Interviewer: The target is the Glu S.griseus protease inhibitor from Mesangiospermae: MTDVCSDTGKSSWPELVGISGEVAVQIIVRENPKVRSTIVKEGMMVTMDFRCDRVRVWVDKYGIVKDIPQIG

The starting nanobody, numbered sequentially along its chain, is: QVQLQESGGGLVQAGGSLRLSCAASGSIIGVLAMTWYRQAPGKQREWVATMFDDGDLLYASSVEGRFTLSRDNAKNTVYLQMNSLKPEDTAVYYCNLLTKKGPYWGQGTQVTVSS

A model of the two together, with the target as the first chain:
Amino acid sequence: MTDVCSDTGKSSWPELVGISGEVAVQIIVRENPKVRSTIVKEGMMVTMDFRCDRVRVWVDKYGIVKDIPQIG
Amino acid sequence: QVQLQESGGGLVQAGGSLRLSCAASGSIIGVLAMTWYRQAPGKQREWVATMFDDGDLLYASSVEGRFTLSRDNAKNTVYLQMNSLKPEDTAVYYCNLLTKKGPYWGQGTQVTVSS
Repeated sequence: MTDVCSDTGKSSWPELVGISGEVAVQIIVRENPKVRSTIVKEGMMVTMDFRCDRVRVWVDKYGIVKDIPQIG
Repeated sequence: QVQLQESGGGLVQAGGSLRLSCAASGSIIGVLAMTWYRQAPGKQREWVATMFDDGDLLYASSVEGRFTLSRDNAKNTVYLQMNSLKPEDTAVYYCNLLTKKGPYWGQGTQVTVSS
């Protein structure tokens, strides 16, 4: 992972599991301004590509972060 | 260790106002945000409003225009001013402090809005 994405800064946010996705996306971009962050609801189809400037925040049907957000 | 204490809940008639307080104490390092959630009986916890460490505010659409966050840095306390209260605002309100080491939760304060 790090060999593909040089100098991306913080790349993983395990501390955000269990909080509102609305809050999580804002924390992510504040801590790493090089990324864009978006909420993805569980069960939604996404592209299988990898990006160094993207953090998907997977939420349950109640909008609560369910997986560790990370660059990819 | 971080402790959070909510206060200011109570019984109020529809259209009334309450001010909730969340006081934080202990070894508070790396604060990212302080958030209010609420949970009504038989329902899932709902995000209400957040103050980020830079002072920016974010509100759920259901409360925007009626609820206002503010802060007293000298007391490590965040306030939620709740105006124009409705029966659907009835819930236990929880304070959450998000730090770089993870979240901390208060025990909650009951808000009951009668029609």

Designer: Every structure and effect here comes from computational prediction, not from measurement.

Interviewer: Where does the nanobody mutant K101S/G102R/P103N stand relative to the starting design?

Designer: Ahead in predicted binding, so it becomes the baseline. In CDR3, Pro103 only grazes target Glu15 and Ile19, whereas Asn103 hydrogen-bonds to the Glu15 backbone and rests against Ile19. Binder Ser101 and Arg102 just brush Glu15. Asparagine can donate a hydrogen bond where proline cannot, a plausible benefit, though no mutation is isolated.

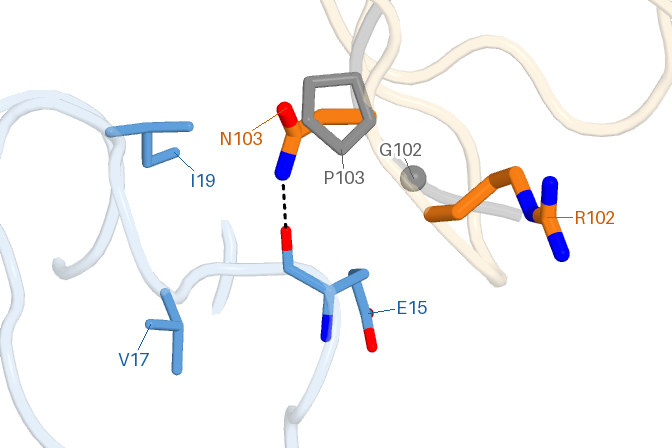
P103N and G102R near target Glu15, Val17 and Ile19, with old side chains gray, new ones orange and target residues blue. These views use one predicted model apiece and draw its polar contacts as dashes; the text follows the consensus of the predictions, so the two can differ.

Interviewer: Rank N96Q/K100Q against the baseline: which binds more strongly?

Designer: The baseline, by a wide predicted margin. In CDR3, position 96 still skims target Ile19, and position 100 keeps its backbone hydrogen bond to target Lys10. The contacts don't explain the drop.

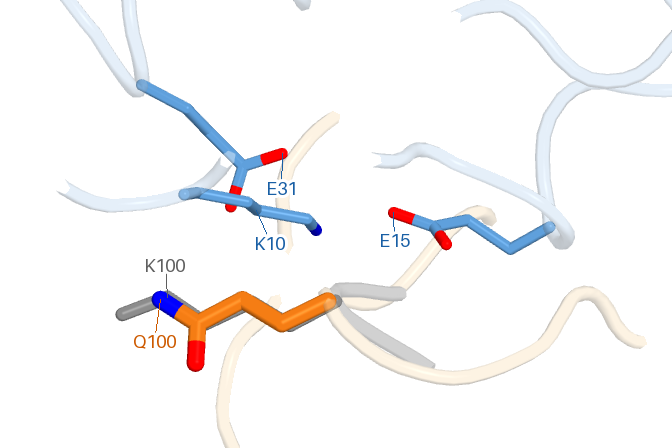
K100Q beside target Lys10, Glu15 and Glu31.

Interviewer: True or false: T35K/L98K strengthens binding.

Designer: False; predicted binding gets much weaker. CDR3's Leu98 nestles against target Glu15, Leu16 and Ile27, while CDR1's Thr35 lightly touches target Val23. The mutant has no reliable pose, but two lysines probably suit this largely nonpolar patch poorly.

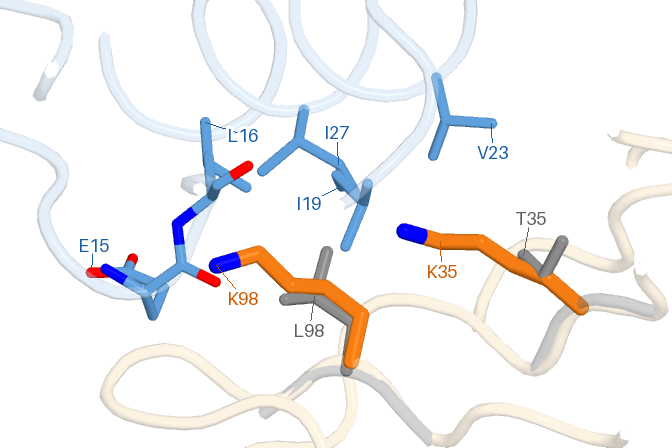
L98K and T35K overlaid on the earlier pose, near target Leu16, Val23 and Ile27.

Interviewer: Does F52D/S101Y/N103Y weaken binding?

Designer: Yes, severely, the prediction says, and the binding mode becomes uncertain. CDR2 loses the Phe52 ring that lies against target Gln26, Ile27 and Arg30. CDR3 gains two bulky tyrosines, one replacing the hydrogen-bonding Asn103. Either loop could be responsible.

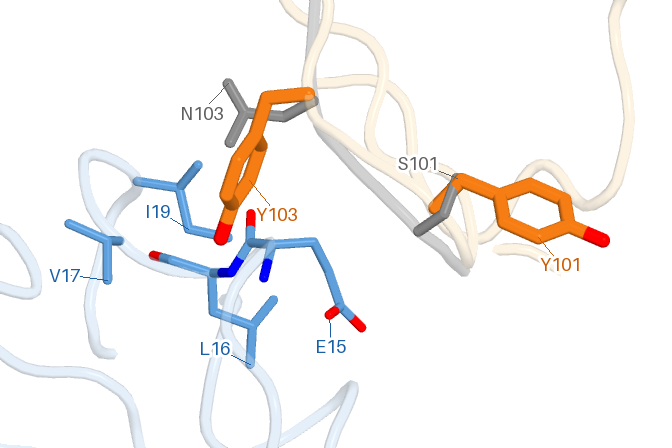
N103Y and S101Y overlaid on the earlier pose, near target Glu15, Val17 and Ile19.

Interviewer: How does F52A/D54Q/D56Y affect the thermodynamic favourability of binding?

Designer: It is predicted to fall sharply. In the baseline, CDR2 holds target Arg30 with the Phe52 ring and salt bridges from Asp54 and Asp56. Removing the ring and both charges plausibly undoes that grip, although the mutant cannot be placed with confidence.

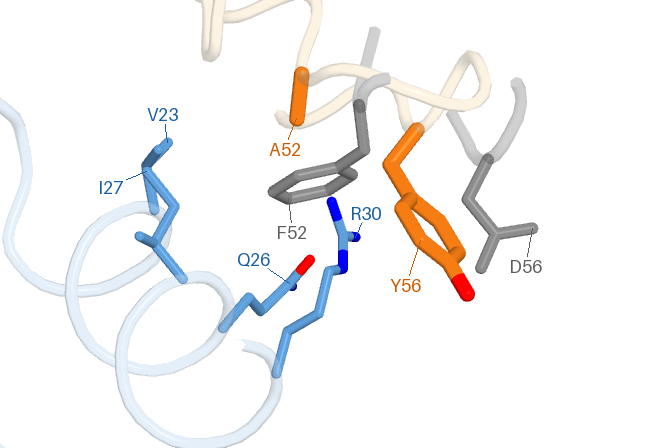
F52A and D56Y beside target Val23, Gln26, Ile27 and Arg30.

Interviewer: Where does A33G/D54S/L58M stand relative to the baseline?

Designer: Far behind in modelled binding. Binder Ser54 offers target Arg30 a hydrogen bond in place of a salt bridge, and binder Gly33 loses a faint contact with target Ile27. In CDR2, Met58 leans on target Gln26, while framework Trp47 stops packing against target Glu22. The lost charge pairing may outweigh the new packing.

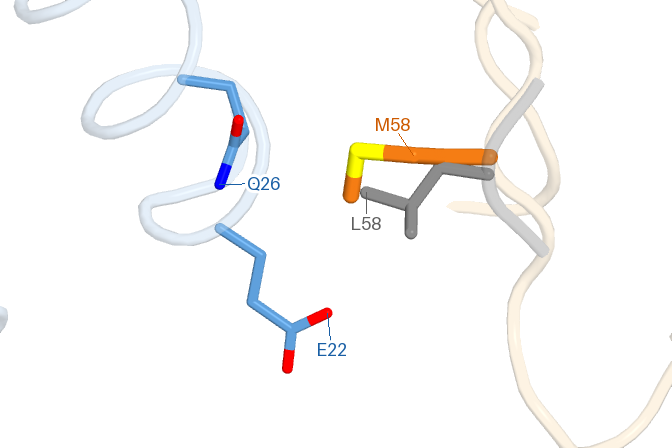
L58M beside target Glu22 and Gln26.

Interviewer: Which binds more strongly, L58T/K100D/N103R or the baseline?

Designer: The baseline is predicted to be much stronger. The mutant shortens CDR2's Leu58 near target Glu22, reverses the charge at CDR3 position 100 and replaces the compact Asn103 with a long arginine. Losing that asparagine's hydrogen bond may matter, but there is no trustworthy pose to show it.

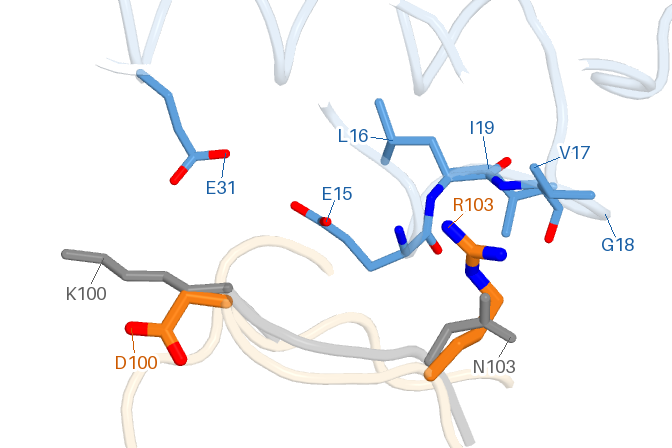
N103R and K100D overlaid on the earlier pose, near target Glu15, Ile19 and Glu31.

Interviewer: True or false: L32I/T50N strengthens binding.

Designer: False; computed binding is far weaker. CDR1's Leu32 meets target Ile27 and Glu31, but Ile32 keeps only Ile27. CDR2's Asn50 makes less contact with target Val23 than threonine does. Framework Trp47 gains a hydrogen bond to target Glu22, apparently too little to compensate.

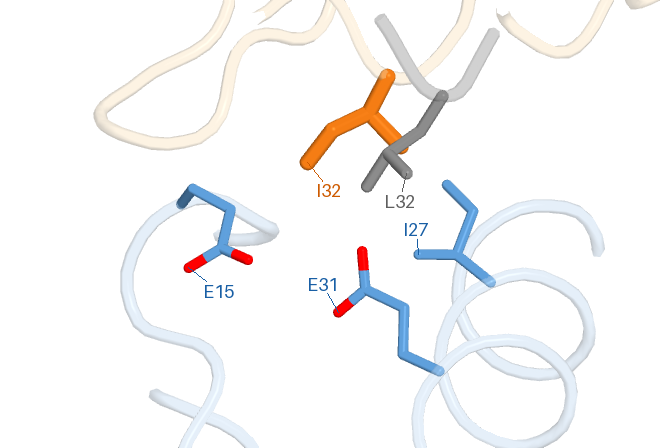
L32I beside target Glu15, Ile27 and Glu31.

Interviewer: Does I29T/L32K weaken binding?

Designer: No, it strengthens predicted binding and becomes the baseline. In CDR1, Lys32 preserves leucine's packing against target Ile27 and Glu31 and adds salt bridges to Glu15 and Glu31. Its hydrocarbon stem and charged tip seem to suit this spot despite the like charge of nearby target Lys10. Binder Asn103 also gains a hydrogen bond to the backbone of target Val17. Binder position 29 has no lasting contact either way, though an indirect contribution is possible.

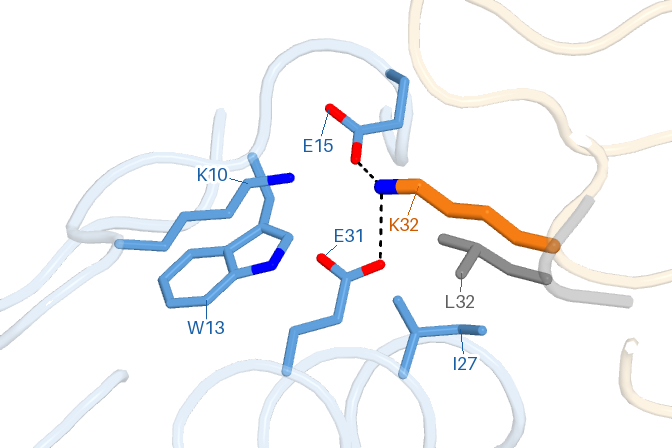
L32K among target Lys10, Trp13, Glu15, Ile27 and Glu31.

Interviewer: How is the favourability of binding affected by T50V/R102G?

Designer: It goes up in the prediction, making this the baseline. CDR2's Val50 actually touches target Val23 less than threonine does, and CDR3 position 102 stays marginal beside target Glu15. Elsewhere, binder Trp47 gains a hydrogen bond to target Glu22, and binder Leu58 settles against target Gln26. The interface may seat better, through either mutation or both.

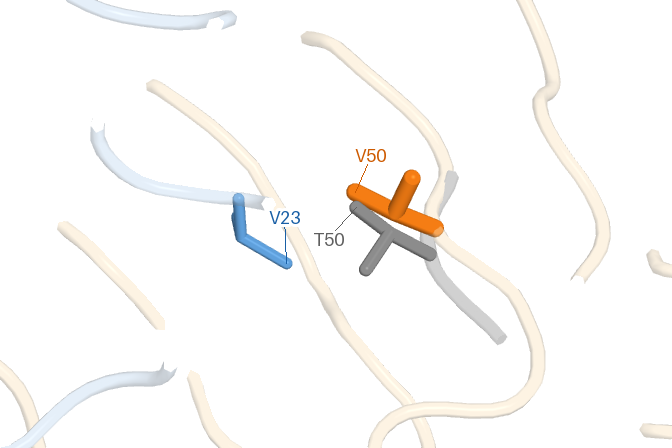
T50V beside target Val23.

Interviewer: Where does F52W/G102R stand relative to the baseline?

Designer: Behind it in predicted binding. CDR2's larger Trp52 adds target Val23 to the ring's contacts, but binder Asp56 loses its salt bridge to target Arg30, and binder Leu58 leaves target Gln26. CDR3's Arg102 hardly engages the target. The bigger ring may unsettle its neighbours, though the arginine could also contribute.

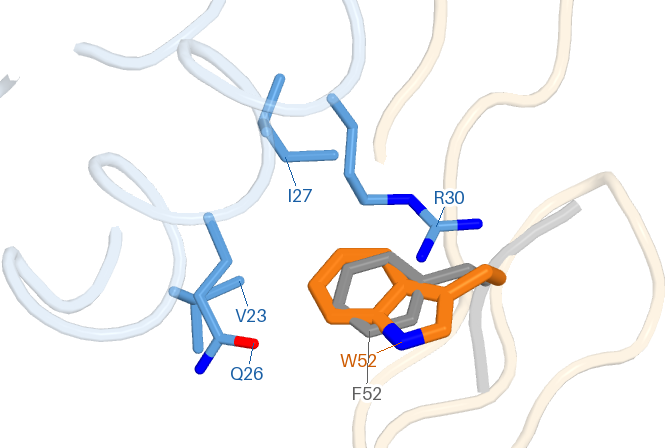
F52W beside target Val23, Gln26, Ile27 and Arg30.

Interviewer: Rank A33V/D56S against the baseline.

Designer: The baseline is expected to bind far more strongly. Binder Ser56 reduces a salt bridge with target Arg30 to a hydrogen bond. CDR1's Val33 gains packing against target Ile27, but binder Lys32 and Phe52 lose theirs, and Lys32 also stops packing against target Glu31. Crowding and the missing charge are both plausible costs.

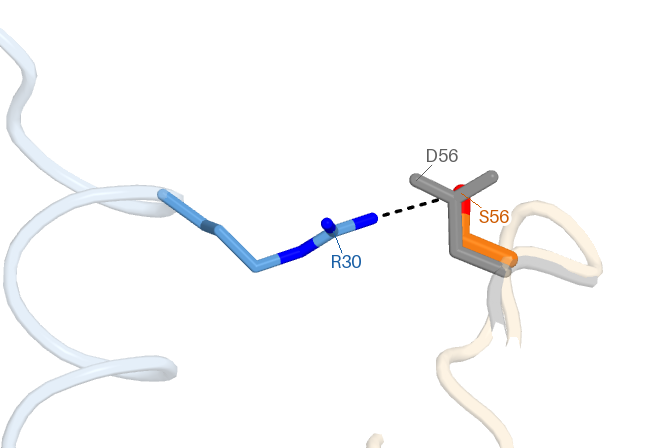
D56S beside target Arg30.

Interviewer: True or false: V31I/K32L/N103P strengthens binding.

Designer: False; modelled binding weakens greatly. Binder Leu32 and Pro103 still pack, but the salt bridges to target Glu15 and Glu31 disappear, along with the hydrogen bonds to the Glu15 and Val17 backbone. CDR1 position 31 stays out of steady contact. Packing alone seems a poor substitute for those polar links.

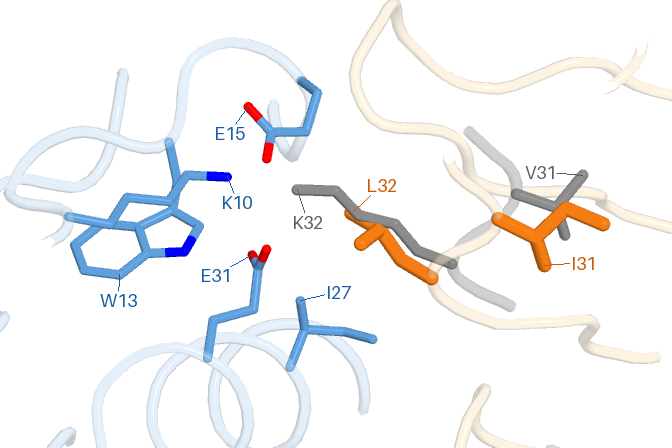
K32L and V31I, with target Glu15, Ile27 and Glu31.

Interviewer: Does D54F/N103E weaken binding?

Designer: Yes, the predicted loss is large, with no dependable pose. Binder Phe54 cannot form a salt bridge with target Arg30. Binder Glu103 lacks asparagine's donor group and would bring negative charge near target Glu15, so both mutations could hurt.

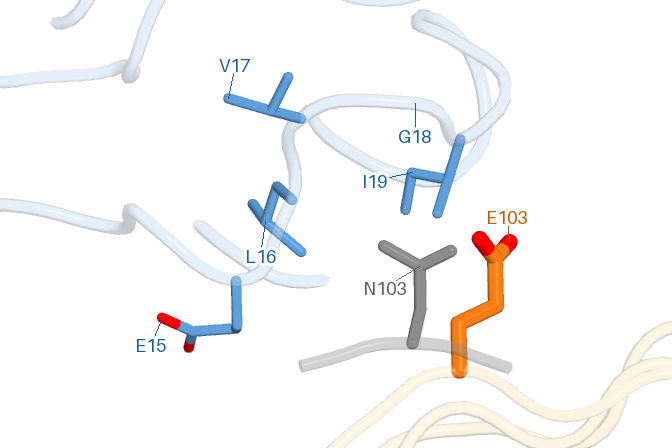
N103E beside target residues Glu15 through Ile19.

Interviewer: What does N96K/N103F do to the favourability of binding?

Designer: It drops steeply in the prediction, leaving the placement uncertain. Both CDR3 positions lie by target Ile19 in the baseline. Lysine may put a charge against that nonpolar side chain, while a phenyl ring cannot reproduce asparagine's hydrogen bonds.

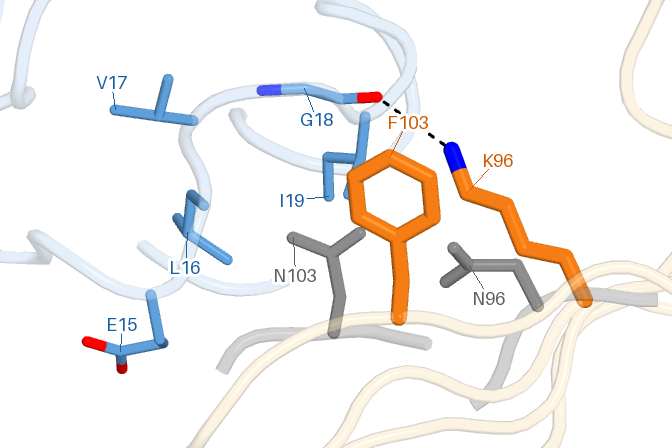
N103F and N96K beside target residues Glu15 through Ile19.

Interviewer: Where does F52G/L98F stand against the baseline?

Designer: Far behind in computed binding. Binder Phe52 and Leu98 both press against target Ile27. Glycine probably leaves a gap, and phenylalanine may be too bulky at 98, but the pose is too uncertain to say.

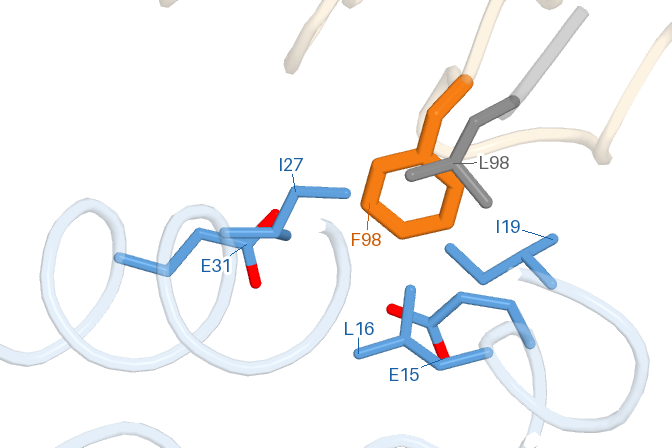
L98F near target Glu15, Leu16 and Ile27.

Interviewer: Which binds more strongly, F52N/D54E/N96S or the baseline?

Designer: The baseline, by a large predicted margin, and the mutant finds no convincing pose. CDR2's Glu54 keeps the charge that pairs with target Arg30 but lengthens the side chain, and CDR3's Ser96 replaces a marginal contact. I suspect the loss of the binder's Phe52 ring, though it is not isolated.

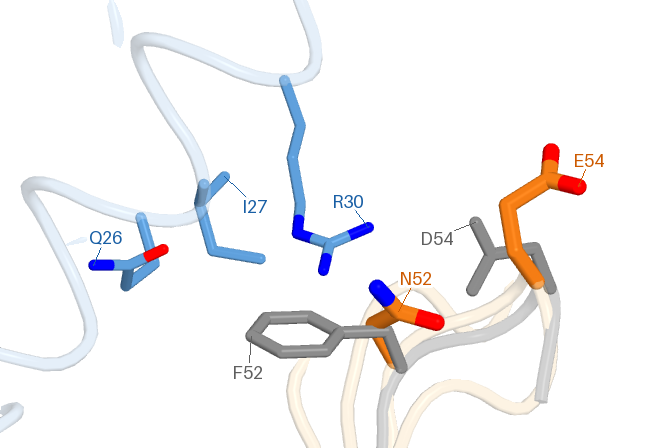
F52N and D54E overlaid on the earlier pose, near target Gln26, Ile27 and Arg30.

Interviewer: True or false: T35N/F52Q/L58M strengthens binding.

Designer: False; expected binding is much weaker. Binder Phe52 and Leu58 both rest on target Gln26, while binder Thr35 grazes target Val23. The new contacts are unresolved, but flexible, polar glutamine is unlikely to cover the target helix as a flat ring does.

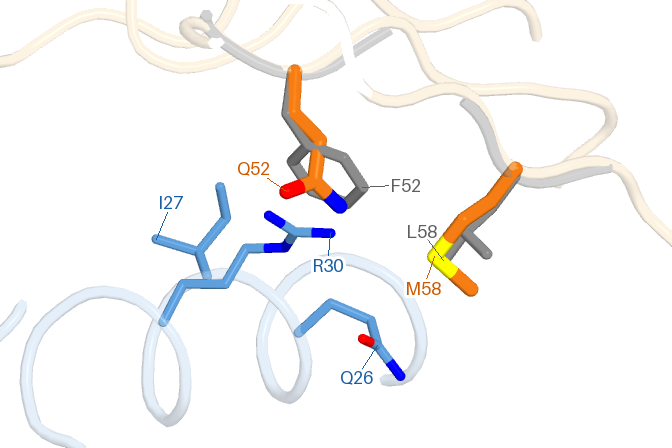
F52Q and L58M overlaid on the earlier pose, near target Gln26, Ile27 and Arg30.

Interviewer: Does K32L/V50T weaken binding?

Designer: Yes, greatly, according to the prediction. Binder Leu32 gives up the salt bridges to target Glu15 and Glu31. Binder Thr50 regains packing against target Val23, yet the binder also loses Trp47's hydrogen bond to Glu22, Leu58's contact with Gln26 and Asn103's bond to Val17. These two reversions together appear to loosen contacts across the interface.

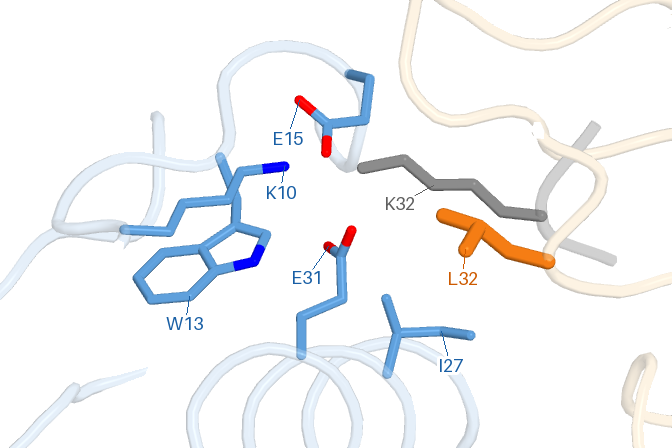
K32L among target Lys10, Trp13, Glu15, Ile27 and Glu31.

Interviewer: Which design is best overall?

Designer: The one carrying I29T/L32K/T50V/K101S/P103N, with position 102 back to glycine. It is predicted to bind far better than the start, with a confidently modelled interface. Its sequence is: QVQLQESGGGLVQAGGSLRLSCAASGSITGVKAMTWYRQAPGKQREWVAVMFDDGDLLYASSVEGRFTLSRDNAKNTVYLQMNSLKPEDTAVYYCNLLTKSGNYWGQGTQVTVSS

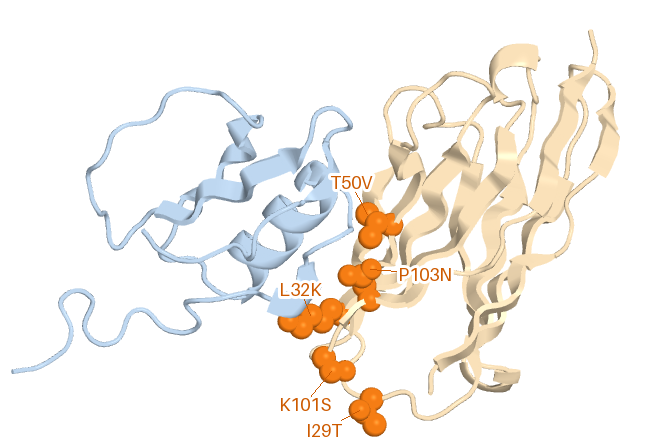
The final complex, target pale blue and binder pale orange, with side chains that differ from the start as orange spheres.

Interviewer: What does this target want from a binder?

Designer: The predictions favor a nonpolar centre with matched charges around it. Binder Phe52 and Leu98 cover target Ile27 and its neighbours. Binder Lys32 pairs with target Glu15 and Glu31, and binder Asp54 and Asp56 with target Arg30. At binder position 103, a compact donor, asparagine, reaches the backbone of target Glu15 and Val17. In the framework, Tyr37 meets target Ser20, Gln44 meets Tyr62, and Trp47 meets Glu22 and Val23. A small nonpolar Val50 in the binder goes with Leu58 packing against target Gln26.

They disfavor mutants that replace the binder's Phe52 or Asn103, neutralize either CDR2 aspartate, return Lys32 to leucine, or put charge or extra bulk at 98. Because the mutations always come in groups, each single-position preference remains an inference.